# Mutating a minibinder against a carrier domain-containing protein

Target, a carrier domain-containing protein: MTRAGTPGRQRKERLAMEQQAVPSSAPVSLVQEISALWGECLGGREVGAEDDFFALGGNSLTGIKIIERVSQDYGVQLSVRDFYLAGTPTRVAELIEQGRAGT

Starting minibinder: MGKKSKKEILKEIKKLLKKIIDYLQEKLLKETDDPEQKKRKKKLFERIYEEIQSMKEEDVEIAYREADFFVGGNPELKEVWKKIKKGL

This is the structural model for those sequences.
Amino acid sequence: MTRAGTPGRQRKERLAMEQQAVPSSAPVSLVQEISALWGECLGGREVGAEDDFFALGGNSLTGIKIIERVSQDYGVQLSVRDFYLAGTPTRVAELIEQGRAGT
Amino acid sequence: MGKKSKKEILKEIKKLLKKIIDYLQEKLLKETDDPEQKKRKKKLFERIYEEIQSMKEEDVEIAYREADFFVGGNPELKEVWKKIKKGL
């Protein structure tokens, strides 16, 4: 017989914790994922963790796409206000963590 | 500027925001073929409308900032927003 469904836990934790049990209070893997998402929505640009959304040429359409992707990928419903006040992938990642924890 | 109350200012900004959100929703839904993704996008826009509708008079400054956000990067909407701001 087989262990049904248990591997999902290790798969996720291994990707996040690869040898470095590291910045758990600021999940670097999530920040990197959000940075990549921003770059994708901004036409394939490289986006740093602290780059400002509007300085990169972001607009409302791009911002709404990101909010929708965050809801889809992470189950967190960002408000428009929270998104534009956050301004950077790092701060958006923090909001995502807060939304996951506060549920 | 004119003697518009915060209530009237907020009403005009909400009207602009609704028009912009209708436009953005239409664009995003046209890009979406999957019925389940369409449902999620529609739910997202419903939340945005509710957020806008829930704004009160003390939120007028936030409403200005949200209007700037939604028209930023949309040159055709900047002139509409500028005219609305002048009327405030």

All structures were modelled, and the effects on binding were computed from them rather than measured.

## 1. L24F+R47A+F69K

Computed binding went down with L24F+R47A+F69K. Neither this variant nor its parent, the starting design, could be placed reliably on the target, so contacts could not explain the decline.

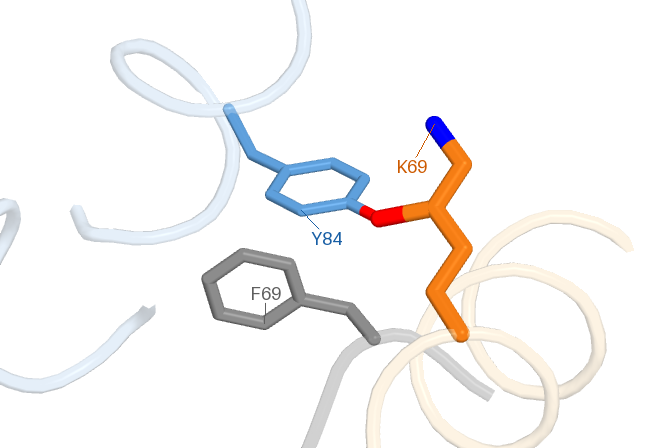
F69K near target Tyr84, with the old side chain in gray (overlaid on the new pose), the new one in orange and the target in blue. In every panel, a dashed line is a polar contact in that particular model; the description keeps to bonds found in a majority of the models.

## 2. L44A+F69L

L44A+F69L was also a poorer predicted binder. Both mutations shrank hydrophobic side chains, but the binding mode remained uncertain, and the starting design stayed the parent.

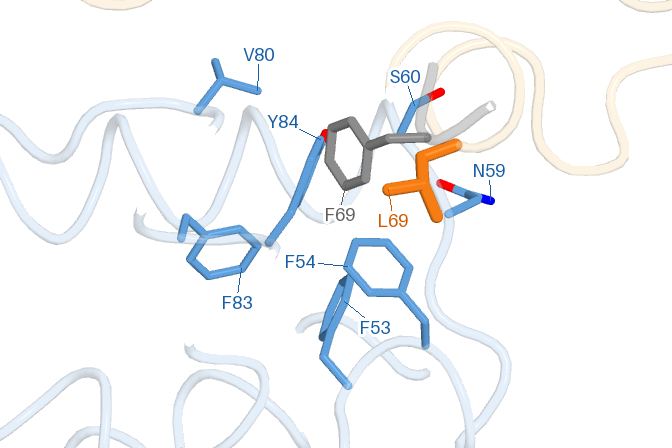
F69L among target Phe54, Ser60, Val80 and Tyr84.

## 3. G72Y+G73K

G72Y+G73K left computed binding about the same and was not kept. Replacing the glycines at the end of binder helix 3 with large residues produced no well-defined complex.

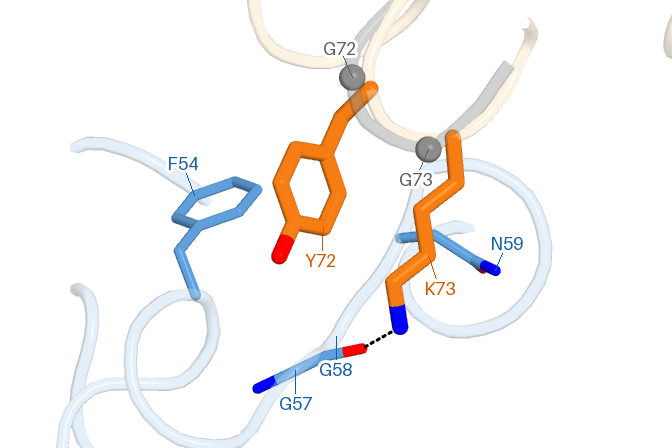
G72Y+G73K near target Phe54, Gly57, Gly58 and Asn59.

## 4. R65M+G73S

R65M+G73S was predicted to stabilize the complex and became the parent. A credible binding mode emerged, with binder Met65 on helix 3 against target Tyr84, and Ser73 in the following loop against target Asn59. Methionine suits an aromatic surface and serine a polar one, though their contributions were not separated.

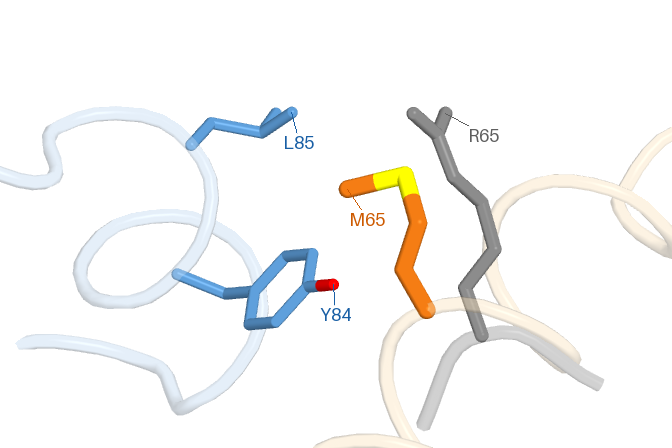
R65M beside target Tyr84 and Leu85.

## 5. M55Y

The predicted effect of M55Y was neutral, and the parent stayed. Binder Met55, in a loop, had no persistent target contact, and tyrosine only grazed target Arg81. Binder Leu24 and Ile62 gained contacts without evident benefit.

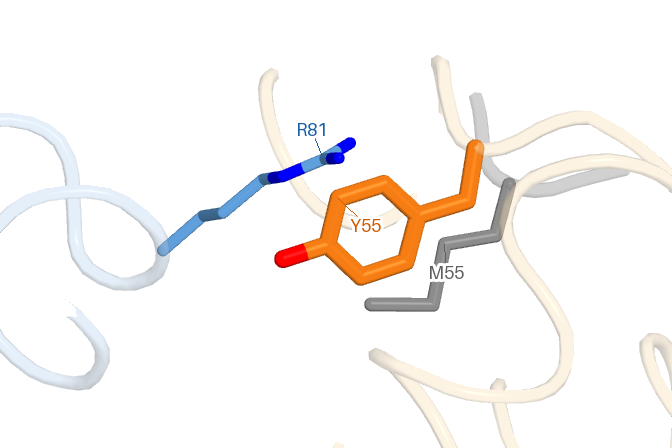
M55Y near target Arg81.

## 6. L44M

With L44M, computed binding went down, so leucine was retained. Leu44 on binder helix 2 had rested against target Glu68, whereas the variant could not be placed reliably. The branched leucine may have fitted better than flexible methionine.

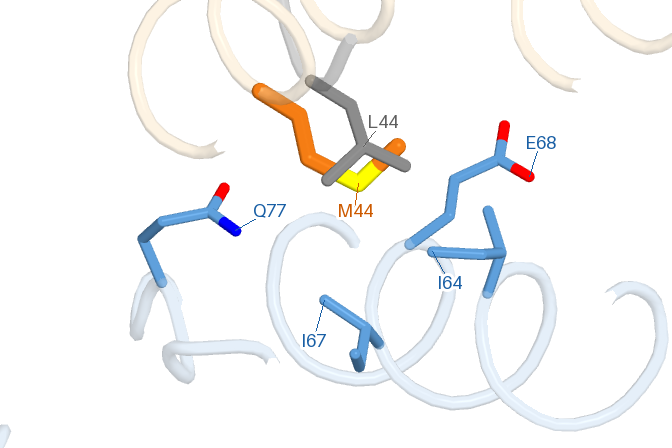
L44M near target Ile64, Ile67, Glu68 and Gln77.

## 7. E66L

E66L was a far better predicted binder and was carried forward. Both residues, on binder helix 3, lay against target Val80. The partner was unchanged, so the gain probably came from chemistry: leucine can cover a hydrophobic valine without the cost of stripping water from a charge.

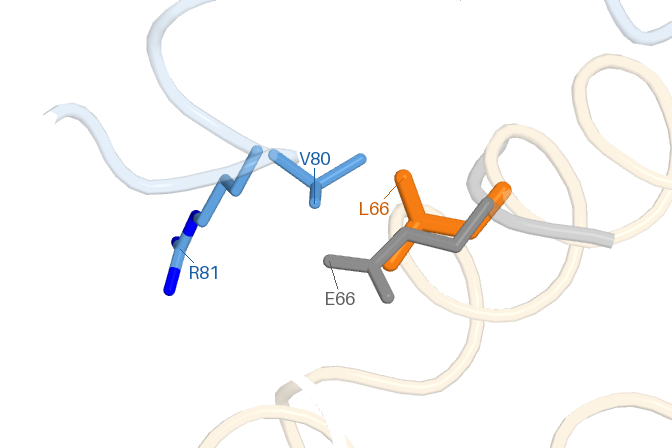
E66L beside target Val80 and Arg81.

## 8. I20A+L28M

Computed binding went up with I20A+L28M, which became the parent. On binder helix 1, Leu28 had touched target Leu61, while Met28 also reached Ile64 and Lys65. Position 20 had no lasting contact either way. Elsewhere, binder Leu24 gained target Ile64 and binder Leu66 gained target Tyr84, while binder Phe69 left target Val80. Methionine's reach plausibly helped, but I20A could have acted indirectly.

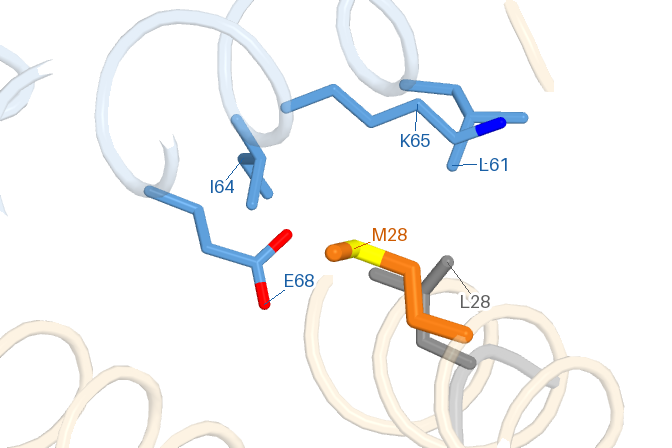
L28M with target Leu61, Ile64, Lys65 and Glu68.

## 9. M55W

M55W made little difference to computed binding and was dropped. Binder Met55 now brushed target Arg81, but tryptophan found no steady partner, suggesting a peripheral position. Binder Arg47 gained a hydrogen bond to the backbone of target Leu78, while binder Lys41 lost its packing against target Glu68.

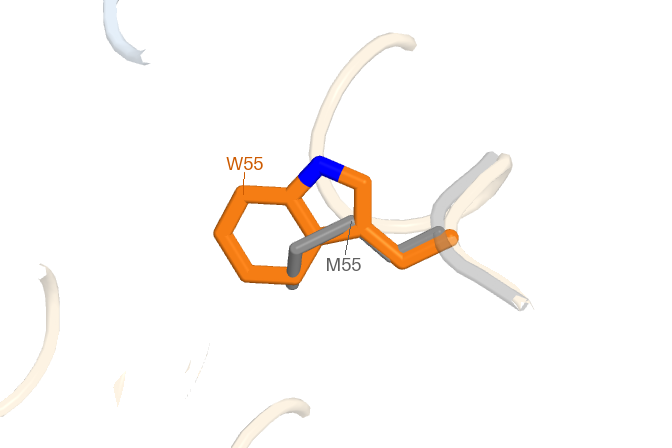
M55W, with no target residue close enough to draw.

## 10. K27E+K41R+G72S

K27E+K41R+G72S had a positive predicted effect, and all three mutations were kept. Binder residue 27 still only skimmed target Leu61, and Arg41 preserved lysine's salt bridge to target Glu68. Unlike glycine, binder Ser72 met target Asn59 and hydrogen-bonded to the Ser60 backbone.

Nearby, the backbone of binder Phe70 bonded to target Ser60, binder Phe69 traded target Phe53 and Asn59 for Val80, and binder Leu66 left target Tyr84. The new hydrogen bonds may explain the gain, although no mutation was tested alone.

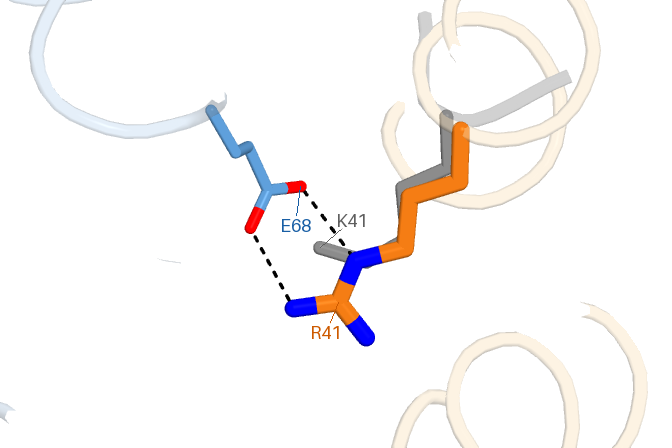
K41R beside target Glu68.

## 11. R47K+E51Q+F69M

Computed binding went down sharply with R47K+E51Q+F69M, which was discarded. On binder helix 2, Lys47 lacked arginine's hydrogen bonds to target Gln77 and the Leu78 backbone, and Gln51 held the target backbone at Val80 but no longer at Arg81. Binder Met69 lost phenylalanine's contacts with target Ser60 and Val80. Even conservative mutations thinned the interface.

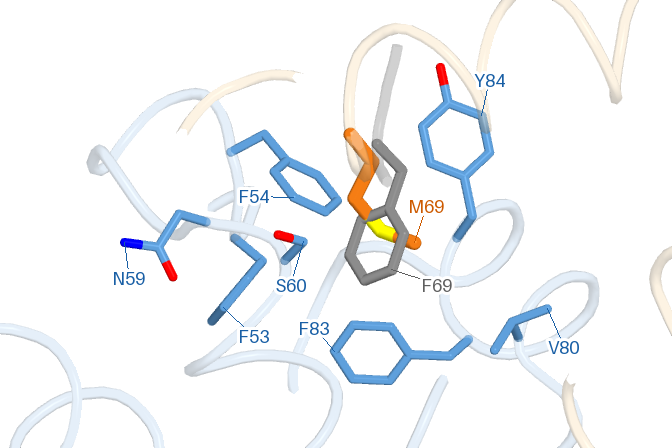
F69M among target Phe54, Ser60, Val80 and Tyr84.

## 12. R47A+E51D

R47A+E51D was predicted to destabilize the complex greatly, so the parent stood. Binder Arg47 and Glu51 had gripped the target from Gln77 to Arg81, and neither replacement kept a steady contact. Aspartate preserved the charge but was presumably too short to reach the backbone.

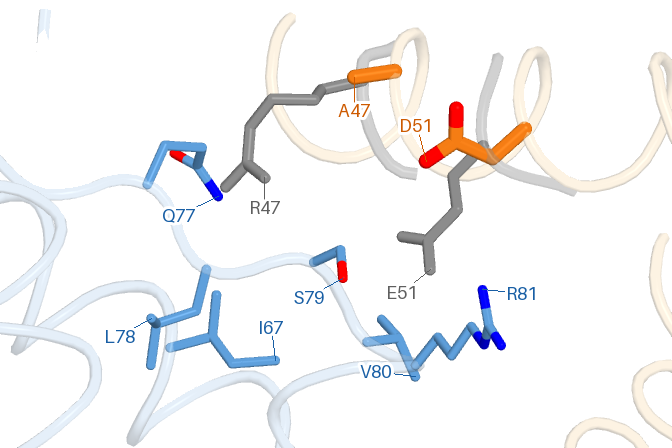
R47A+E51D along target Gln77, Leu78, Ser79, Val80 and Arg81.

## 13. R40F+L44R

The predicted effect of R40F+L44R was negative, and it was set aside. Binder Phe40 lost arginine's faint contact with target Gln72, while position 44 exchanged packing against target Glu68 for a hydrogen bond to Gln77. Binder Phe45 and Ile48 both left target Ile64, a loss that may have outweighed new contacts from helix 3.

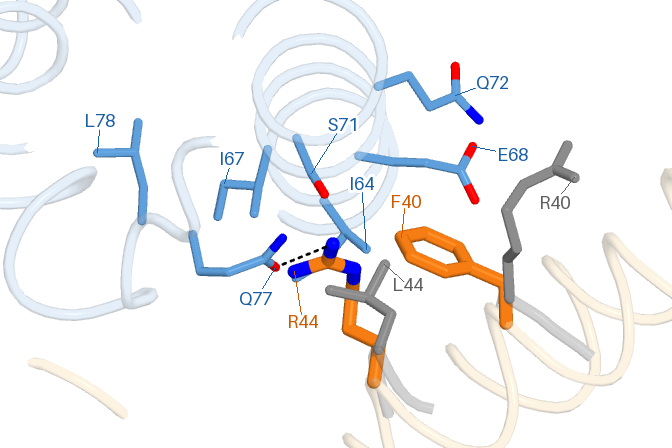
R40F+L44R near target Ile64, Glu68, Gln72 and Gln77.

## 14. I48F+S72Y

I48F+S72Y was a much poorer predicted binder and was not kept. Phe48 on binder helix 2 added target Ile67 to isoleucine's partners, Ile64 and Val80. However, binder Tyr72 and the Ser73 backbone lost hydrogen bonds to target Ser60. Either bulky ring could have disturbed a close fit.

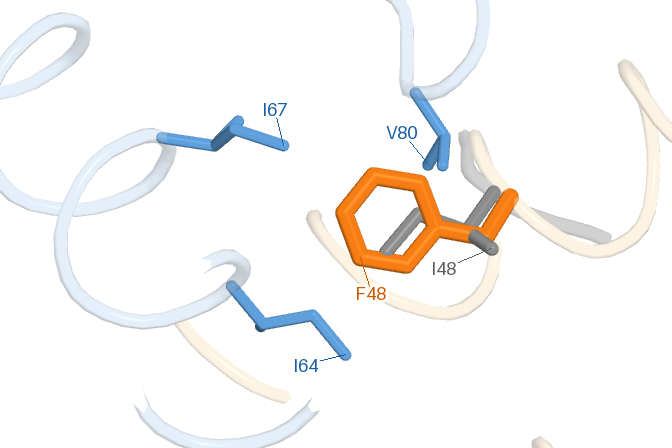
I48F against target Ile64, Ile67 and Val80.

## 15. G87E

Computed binding was essentially unchanged by G87E, and glycine stayed. Neither residue, near the binder's C-terminus, engaged the target consistently.

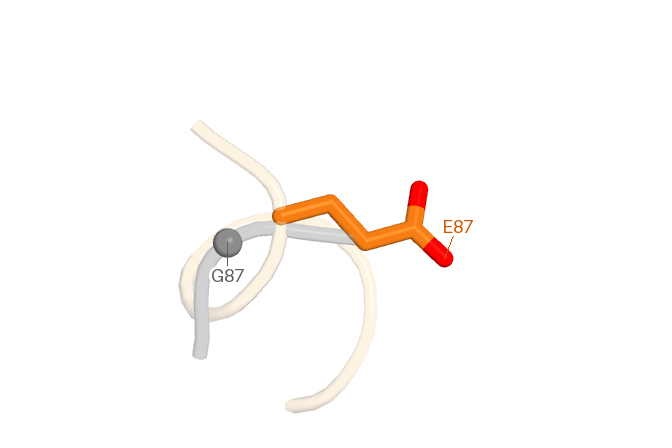
G87E, with no target residue within drawing range.

## 16. E51K+M65L

E51K+M65L was predicted to bind about as well as the parent, which was retained. Binder Lys51 lost all of glutamate's contacts. Meanwhile, binder Leu65 kept target Tyr84 and added Lys12, Leu15 and Leu85, and binder Glu61 formed salt bridges with target Arg11 and Arg14. Gains and losses may have cancelled.

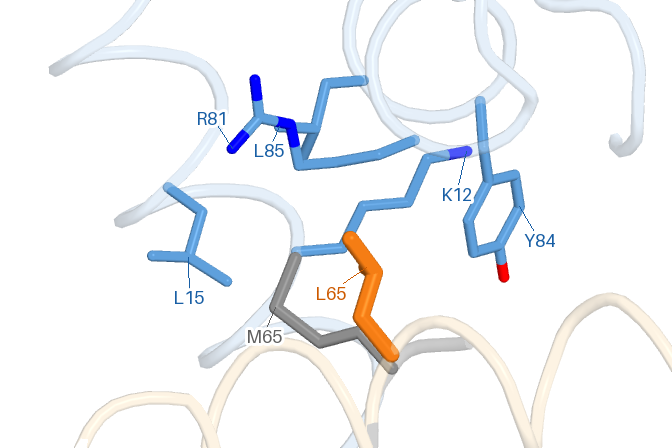
M65L among target Lys12, Leu15, Tyr84 and Leu85.

## 17. L44K+F69V

L44K+F69V was predicted to destabilize the complex and was dropped. Binder Lys44 kept target Glu68, adding Ile67 and a hydrogen bond to Gln77. The smaller binder Val69 missed target Val80, and the backbone of binder Phe70 lost its bond to target Ser60, possibly the costlier changes.

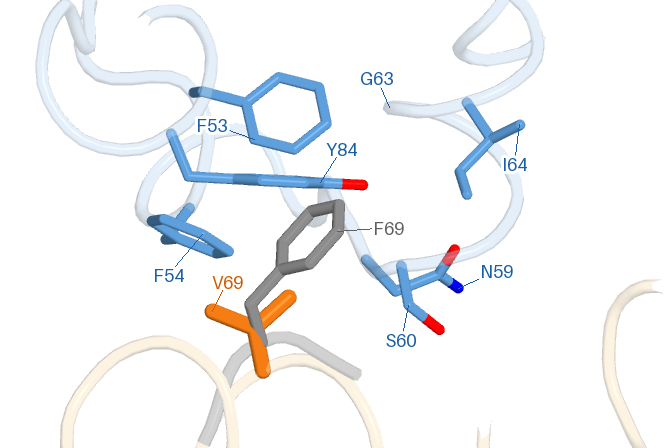
F69V near target Phe54, Ser60 and Tyr84.

## 18. F45Y+F69R

F45Y+F69R had a strongly negative predicted effect and was rejected. Binder Tyr45 touched target Ile64 as phenylalanine had, but binder Arg69 lost target Ser60 and Val80, and the hydrogen bond from binder Phe70 disappeared again. A charge probably suited this largely hydrophobic patch poorly, though the added hydroxyl could also have mattered.

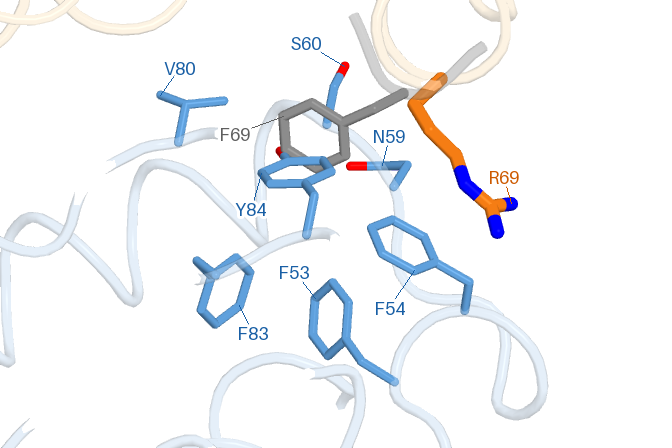
F69R among target Phe54, Ser60, Val80 and Tyr84.

## What the predictions favor

The best design was variant 10, a far better predicted binder than the start, with a confidently modelled interface. It carried I20A+K27E+L28M+K41R+R65M+E66L+G72S+G73S.

Final sequence: MGKKSKKEILKEIKKLLKKAIDYLQEEMLKETDDPEQKKRRKKLFERIYEEIQSMKEEDVEIAYMLADFFVSSNPELKEVWKKIKKGL

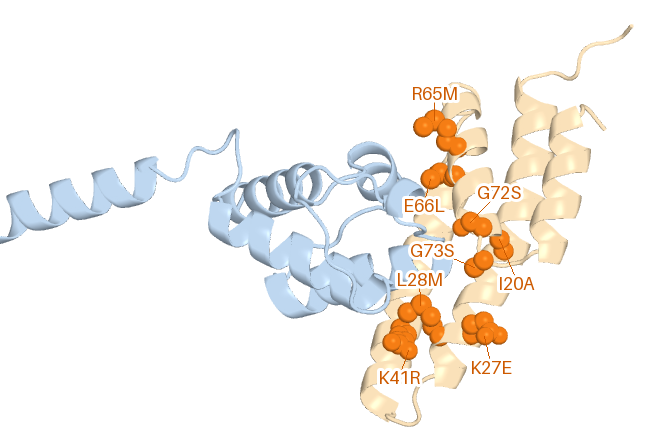
The final complex, with the target pale blue, the binder pale orange and the mutated side chains as orange spheres.

The predictions favor hydrophobic cover over target Leu61, Ile64, Val80 and Tyr84, supplied by binder Leu24, Met28, Phe45, Ile48, Met65, Leu66, Phe69 and Phe70. The clearest evidence was for leucine instead of glutamate at 66. Every variant replacing Phe69 or Leu44 fared worse, although only Leu44 was mutated alone.

Around this core, they favor polar side chains of suitable length: binder serines at 72 and 73 for target Asn59 and Ser60, and binder Arg47 and Glu51 for the target stretch from Gln77 to Arg81. Losing Glu51 was tolerated only alongside M65L. Salt bridges joined binder Arg41 to target Glu68 and binder Glu31 to target Lys65.

They argue against charge at binder positions 66 and 69, bulky rings at 48 and 72 together, and shortening both 47 and 51. Aromatic residues at 55 and glutamate at 87 offered no predicted gain.